Side-chain changes in a minibinder against a Pseudomonas putida lyase

The starting design is a 71-residue, three-helix minibinder with no reliably placed position on its target, a probable chorismate pyruvate-lyase from Pseudomonas putida. All structures here are modeled, and every verdict on binding is a prediction from those models, not a measurement.

Target: MSYESPQAAAVAWLPYSQLATDIDQPTLDWLFDEGSLTRRLTRLSIDHFSVTPLFEGWQPLRDDECQALGIAAGAEGWVREVYLRGHGQPWVFARSVASRSALERGGLDLETLGSRSLGELLFCDQAFIRHPLEVCTYPQAWLPSEAAHAALWGRRSRFERNGLDLLVAEVFLPALWQAAKEENR

Starting binder: MRKRSSREEREEEELFERFLERLEEAFEEFSDSEEAREQFRRLERQLRRFYKDGFSLEEIIAVALIFLAQF

Backbone model:
């Protein structure tokens, strides 16, 4: 088991209704787009989209993640961090987490796993319940050192199905905003 | 992670292999793009590494679900 020191910072994750009114519409359109980010980036990059894994492993989750998932502070979870790239440039830093306790609550009955049961869980058309998107100014200390910038927008979605609880956070990096601006003009 | 008897280990291995087969079928039905195939190969290698390292099936399935949620 491999741990990295948790990055701790205070942050306010806010839904749309609590945001300041001075954010421009193109930014809001990206932050609150409930469609597939991967499809959008693939389209923006004209099929030159790729994913670079940065970290995968068990860690103590951050305080804000534990609060969002409704679990005890310091709870352990599975963490995956990646860059989503367009034309080889990092456009998005993504961090996805699920707690160990939520995995147990997810209702995966391994003793009844036959091929049909697993297929129904993973590949039926029943979607996760998606909670409203929240956004923040993502703490620079939470970013990989090579992506660290002040004042980057982050967004977060909580996905729930049968007690299984995932948090997916995406941080929009400067190269993404440049690419999005060029597409619009 | 819980310790398993030898019978439980064989049953778990069978479940793990069936899970990988279903996952591969889903990737093939979802997309025939080269990017999707490459992502499946990376995911499969990681899941097999975790299985060899003694991770539970629950942990392995969670990794796969997190991976899929990012696509």
């Amino acid at each position: 088991m491999s741990y990295e020191s948790p990055q701790a910072a205070a942050v306010a994750w806010l839904p749309y209704s609590q945001l300041a009114t001075d954010i421009d519409q193109p930014t809001l359109d990206w932050l609150f787009d409930e469609g597939s980010l991967t499809r959008r980036l693939t389209r923006l990059s004209i099929d030159h989209f790729s994913v670079t894994p940065l970290f995968e492993g068990w860690q103590p989750l951050r305080d804000d993640e534990c609060q969002a998932l409704g679990i005890a502070a310091g709870a352990e979870g599975w963490v995956r961090e990646v860059y989503l790239r367009g034309h080889g440039q990092p456009w998005v830093f993504a961090r996805s987490v699920a707690s160990r306790s939520a995995l147990e609550r997810g209702g995966l009955d391994l003793e009844t796993l036959g091929s049909r049961s697993l297929g129904e869980l993973l590949f039926c058309d029943q979607a996760f319940i998606r909670h409203p998107l929240e956004v923040c100014t993502y703490p620079q200390a939470w970013l990989p050192s090579e992506a660290a910038h002040a004042a980057l927008w982050g967004r977060r979605s909580r996905f729930e199905r049968n007690g299984l609880d995932l948090l997916v956070a995406e941080v929009f990096l400067p190269a993404l905003w440049q690419a999005a601006k060029e597409e619009n003009r | 992670m819980r310790k398993r008897s030898s019978r439980e280990e064989r049953e778990e291995e069978e479940l793990f292999e069936r899970f990988l087969e279903r996952l591969e079928e889903a990737f093939e039905e979802f997309s025939d793009s080269e990017e999707a195939r490459e992502q499946f190969r990376r995911l499969e290698r990681q899941l097999r590494r975790f299985y060899k390292d003694g991770f539970s099936l629950e942990e392995i399935i969670a990794v796969a679900l997190i991976f899929l949620a990012q696509f």

Each mutant carries replacements in the binder and is compared with the baseline, the best design so far.

The first mutant combines F50H in helix 2 with E59R and F67K in helix 3, where no contacts can yet be assigned. Predicted affinity falls. The placement stays uncertain, leaving no structural explanation.

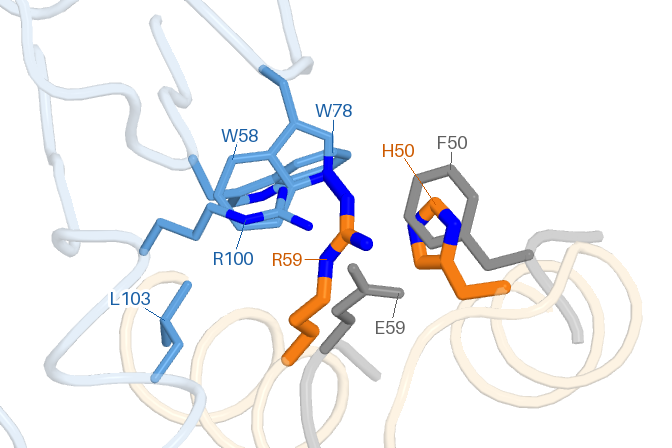
E59R and F50H with target Trp58, Trp78, Arg100 and Leu103, showing old side chains in gray, new ones in orange and target residues in blue. Throughout, dashed lines are the polar contacts of just the one model drawn; a bond that most other predictions lack is treated as absent in the text.

Next come Q46R in helix 2, A62V in helix 3 and F71Y at the C-terminus, again without known contacts. The set is predicted to be harmless but no help. The binder still does not settle, and the baseline stays.

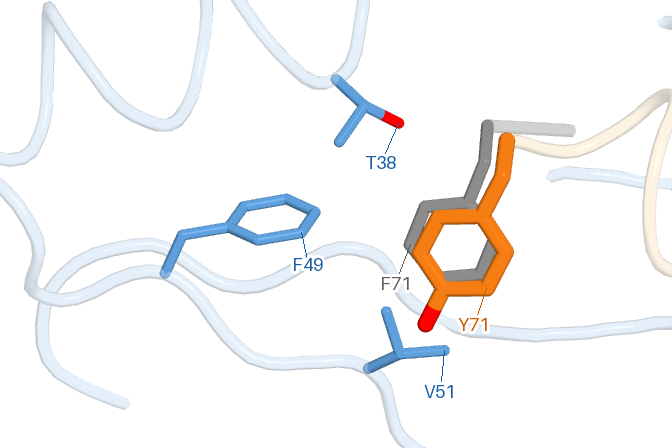
F71Y with target Thr38, Phe49 and Val51.

E59R returns with F67L and F71G, on the same unplaced design. This is predicted to be harmful. Both Arg59 mutants also lose the ring at 67, so with no reliable pose the cause is unclear.

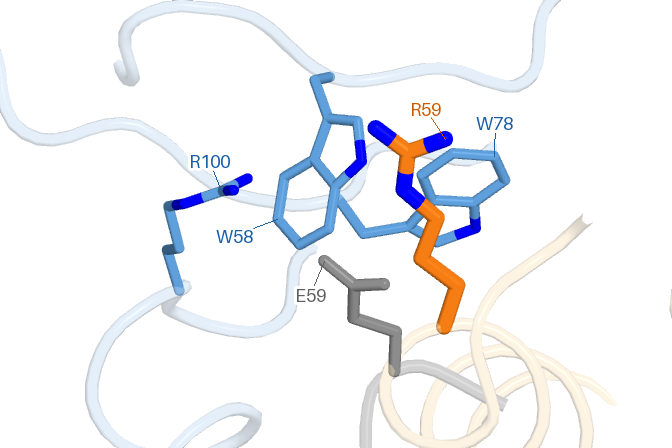
E59R with target Trp58, Trp78 and Arg100.

Another mutant pairs F50M with E59L, whose original residues likewise have no known partners. Predicted affinity rises, and this becomes the baseline. The binder now settles, with Leu59 against target Trp58 and Arg100, while Met50 makes no consistent contact. A nonpolar side chain probably suits that tryptophan better than a charged one, though neither replacement is tested alone.

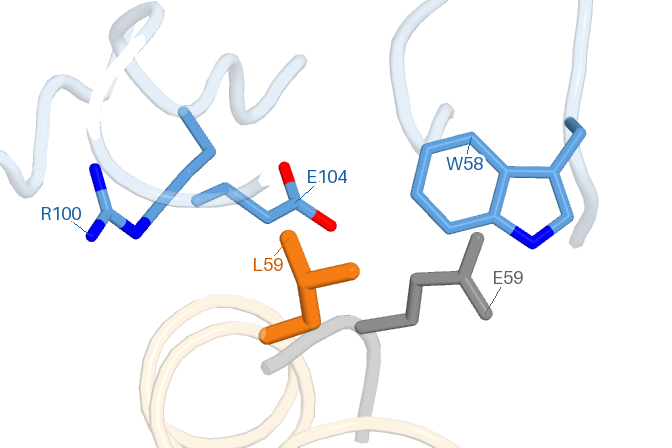
E59L with target Trp58, Arg100 and Glu104.

A26I changes a helix 1 residue with no steady partner, while Q46M and V63I change two that rest on target Trp78. The combination is predicted to be harmful. The pose becomes uncertain again, perhaps because the larger side chains at 26 and 63 crowd the fold or the interface.

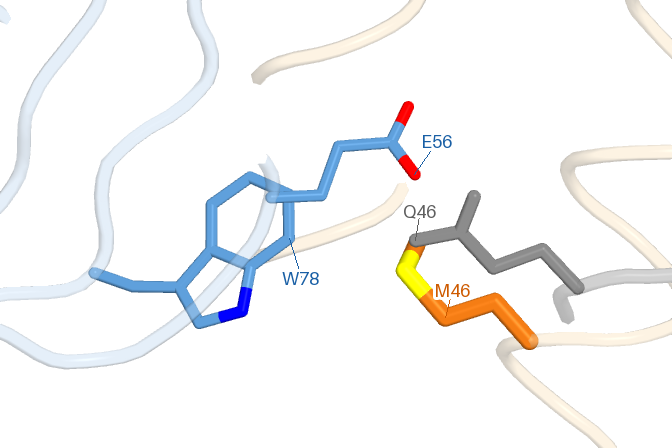
Q46M with target Glu56 and Trp78.

R18L, L65F and F67W follow. Arg18 has no regular contact, Leu65 touches target Phe128, and Phe67 lies against target Arg80. Together they are predicted to be helpful, and they join the baseline. Phe65 reaches target Leu118, Leu122, Phe128 and Leu164, Trp67 keeps Arg80 and hydrogen-bonds to target Glu56, and Leu18 grazes target Gly114. Binder Gln46 also bonds to Glu56. The likely gains are a better-filled hydrophobic patch and an indole NH, a donor that phenylalanine lacks.

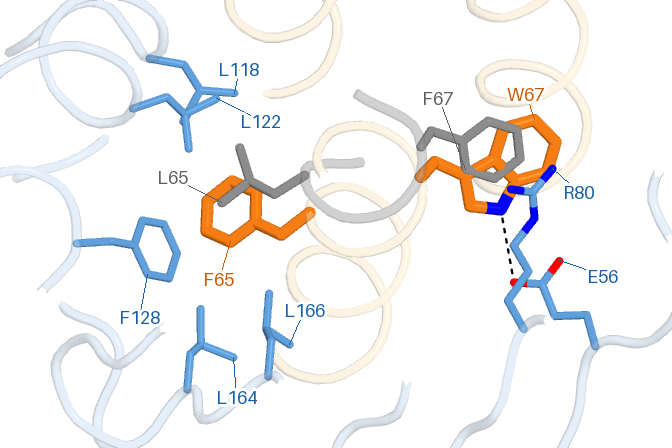
L65F and F67W with target Glu56, Arg80, Leu118, Leu122, Phe128 and Leu164.

With L15S, E29H and Q46N, the residues replaced are a leucine against target Leu110, a glutamate brushing target Arg39 and the glutamine bonded to target Glu56. Predicted affinity falls. Ser15 only skims target Leu118, His29 still brushes Arg39, and Asn46 loses the hydrogen bond. Serine probably covers too little nonpolar surface, and asparagine may be too short.

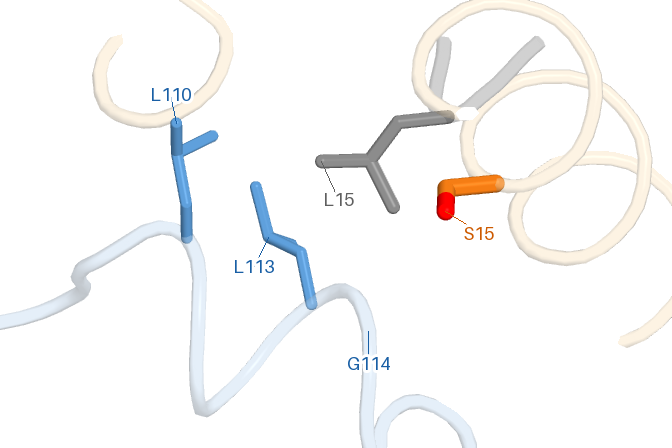
L15S with target Leu110, Leu113 and Gly114.

E11R in helix 1, S33N in the following loop and I60L in helix 3 all replace residues without lasting target contacts. Predicted affinity rises, and the baseline takes all three. Asn33 hydrogen-bonds to target Thr42, plausibly because it reaches farther than serine. Arg11 lightly touches target Glu111, and Leu60 stays off the interface. Binder Ala62 and Ile66 pick up target Leu103 and Val97 respectively, although binder Phe30 loses a backbone bond to target Arg39. The credit cannot be divided.

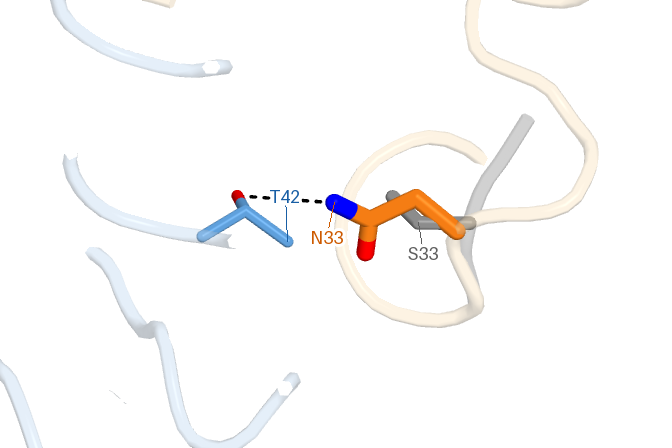
S33N with target Thr42.

In helix 2, E35S, Q39D and Q46M come together. Glu35 touches target Phe49 and Ser50 and bonds to the backbone of target Val51, Gln39 rests on Val51, and Gln46 bonds to target Glu56. Predicted affinity falls sharply. Ser35 keeps the backbone bond but loses Phe49, and Met46 trades its bond for contact with target Trp78. Asp39 forms a salt bridge with target Arg80 but sits close to Glu56, where repulsion may cancel the benefit.

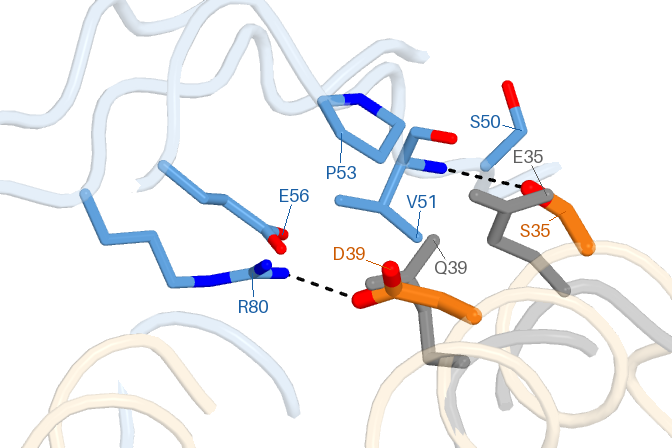
E35S and Q39D with target Ser50, Val51, Glu56 and Arg80, the old binder laid onto the new pose.

Q39D appears again with L18E and A26I. On the target, Gln39 meets Val51, Leu18 meets Gly114, and Ala26 just reaches Leu118, Leu122 and Phe123. The set is predicted to be very harmful, and no dependable pose remains. Both Ile26 mutants lose their placement, hinting at limited room, but the two added negative charges could also be responsible.

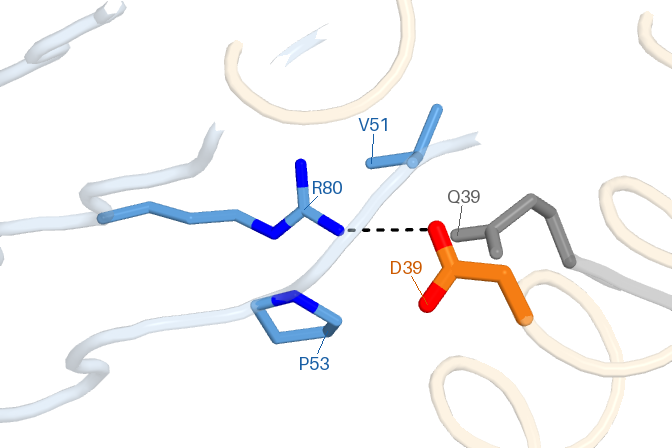
Q39D with target Val51, Pro53 and Arg80.

L59Q, I66V and Q70L all lie in helix 3. Leu59 contacts target Trp58 and Trp78, Ile66 covers target Arg80, Ser96, Val97 and Ala98, and Gln70 hydrogen-bonds to Arg80 and Ser96 while touching target Val82. Predicted affinity falls steeply, and the binder no longer docks convincingly. Leucine cannot make glutamine's side-chain bonds, valine fills less space, and Gln59 puts a polar group where leucine met tryptophans. Any of these could contribute.

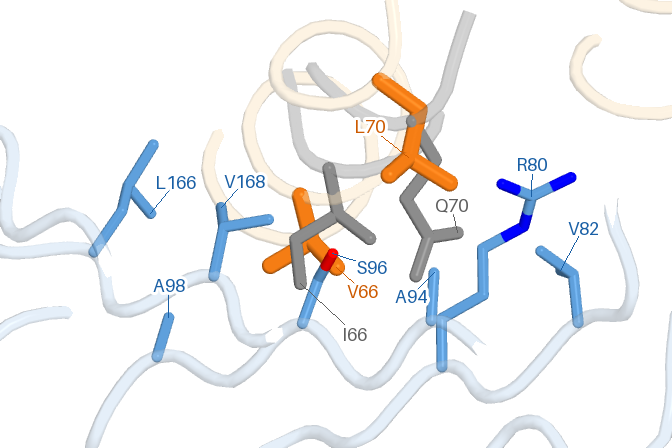
Q70L and I66V with target Arg80, Val82, Ser96 and Ala98.

L23M, I61L and F65M keep their positions nonpolar. Leu23 touches target Leu118, Ile61 touches target Leu108 and Leu113, and Phe65 fills the patch around target Leu122. These replacements are predicted to be strongly harmful. Met23 loses steady contact, Leu61 exchanges Leu113 for target Leu164, and Met65 keeps only target Leu122 and Phe128. Shape seems to matter here as well as hydrophobicity.

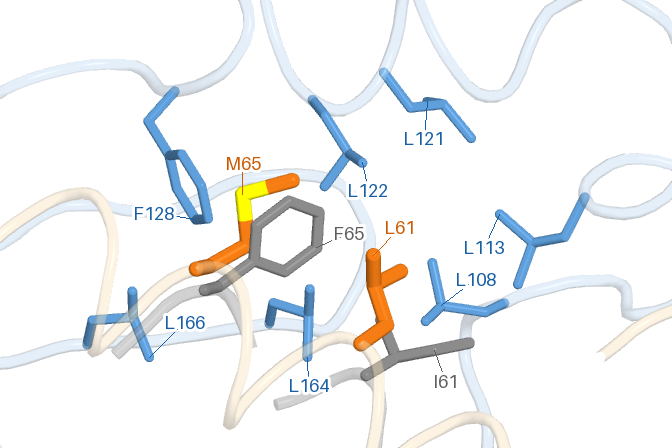
F65M and I61L with target Leu108, Leu113, Leu122, Phe128 and Leu164.

The next mutant carries R22E, F30R and W67F. Arg22 lies along target Arg116 and Leu118 and bonds to the Arg116 backbone, Phe30 leans on target Arg39, and Trp67 bonds to target Glu56. Predicted affinity falls a long way. The binder shifts, with helix 1 moving toward target Phe123. Glu22 and Arg30 bond to the target backbone at Gly119 and Phe123 respectively, while Phe67 keeps target Arg80 but loses Glu56. The new bonds apparently fail to repay what is lost.

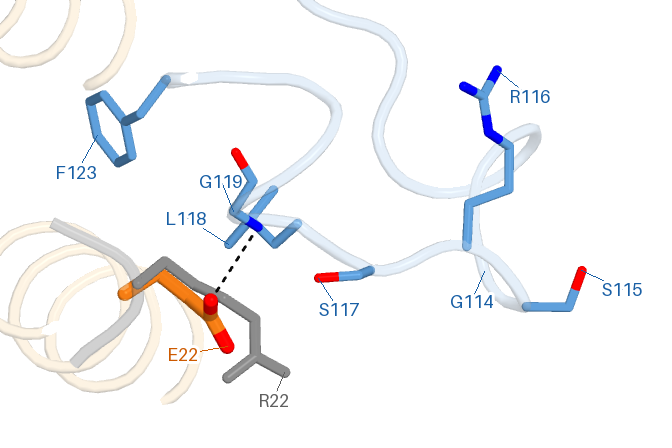
R22E with target Arg116, Leu118, Gly119 and Phe123.

E58R is combined with I61L and I66V. Glu58 touches target Leu108, Ile61 touches target Leu108 and Leu113, and Ile66 sits on the target sheet around Ser96. This is predicted to be very harmful, and the placement becomes unreliable. Every mutant containing I61L or I66V fares much worse, suggesting that these isoleucines fit closely, although other replacements always accompany them.

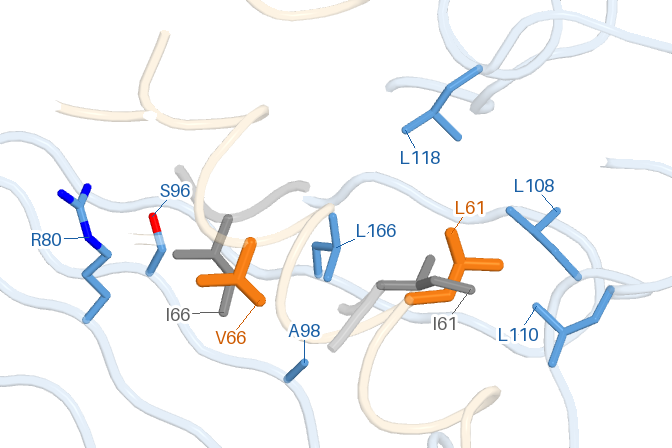
I66V and I61L with target Arg80, Ser96, Ala98, Leu108 and Leu110.

F19M, R22M and F65Y alter the face toward target Leu118, which all three old residues touch. Phe19 also meets target Leu113, and Arg22 bonds to the target Arg116 backbone. The set is predicted to be harmless, with no gain, so the baseline stands. Met19 makes only glancing contacts, Met22 lies against target Leu118, Gly119 and Phe123, and Tyr65 contacts target Leu122 and Leu166. New packing may offset the losses, and the Arg22 bond appears dispensable in this combination.

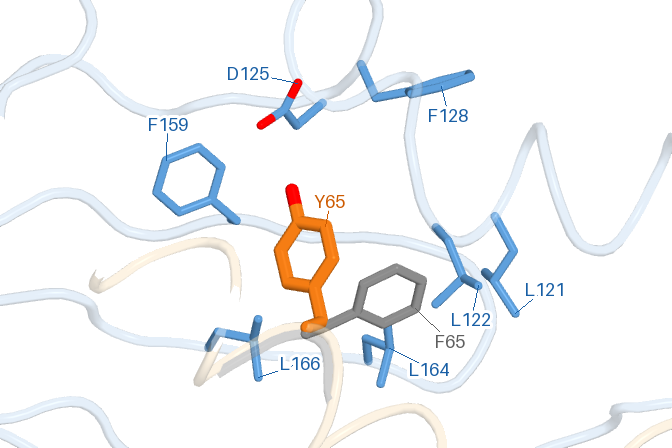
F65Y with target Leu122, Phe128, Leu164 and Leu166.

The best design therefore carries E11R, R18L, S33N, F50M, E59L, I60L, L65F and F67W. It has a confidently modeled interface and is predicted to bind far better than the start.

Final binder: MRKRSSREERREEELFELFLERLEEAFEEFSDNEEAREQFRRLERQLRRMYKDGFSLELLIAVAFIWLAQF

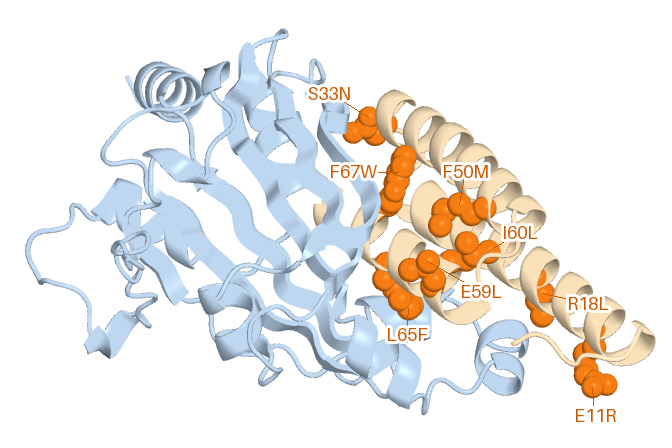
The final complex, with the target pale blue, the binder pale orange and side chains that differ from the start as orange spheres.

For this target, the predictions favor a well-fitted hydrophobic face centered on helix 3. Binder position 59 suits leucine against target Trp58 and Trp78, position 61 isoleucine against target Leu108 and Leu113, and position 66 isoleucine on the target sheet. Position 65 suits an aromatic ring near target Leu122, while binder Leu15 and Leu23 extend the nonpolar cover to target Leu110 and Leu118.

Beside that face, they favor neutral hydrogen-bonding side chains: binder Gln46 and Trp67 for target Glu56, binder Gln70 for target Arg80 and Ser96, and binder Asn33 for target Thr42. The changes to avoid, all inferred from combined replacements, are a polar or charged residue at binder position 59, new acids at 18, 22 or 39, more bulk at 26, reshaping at 61 or 66, and losing the hydrogen bonds at 46, 67 or 70.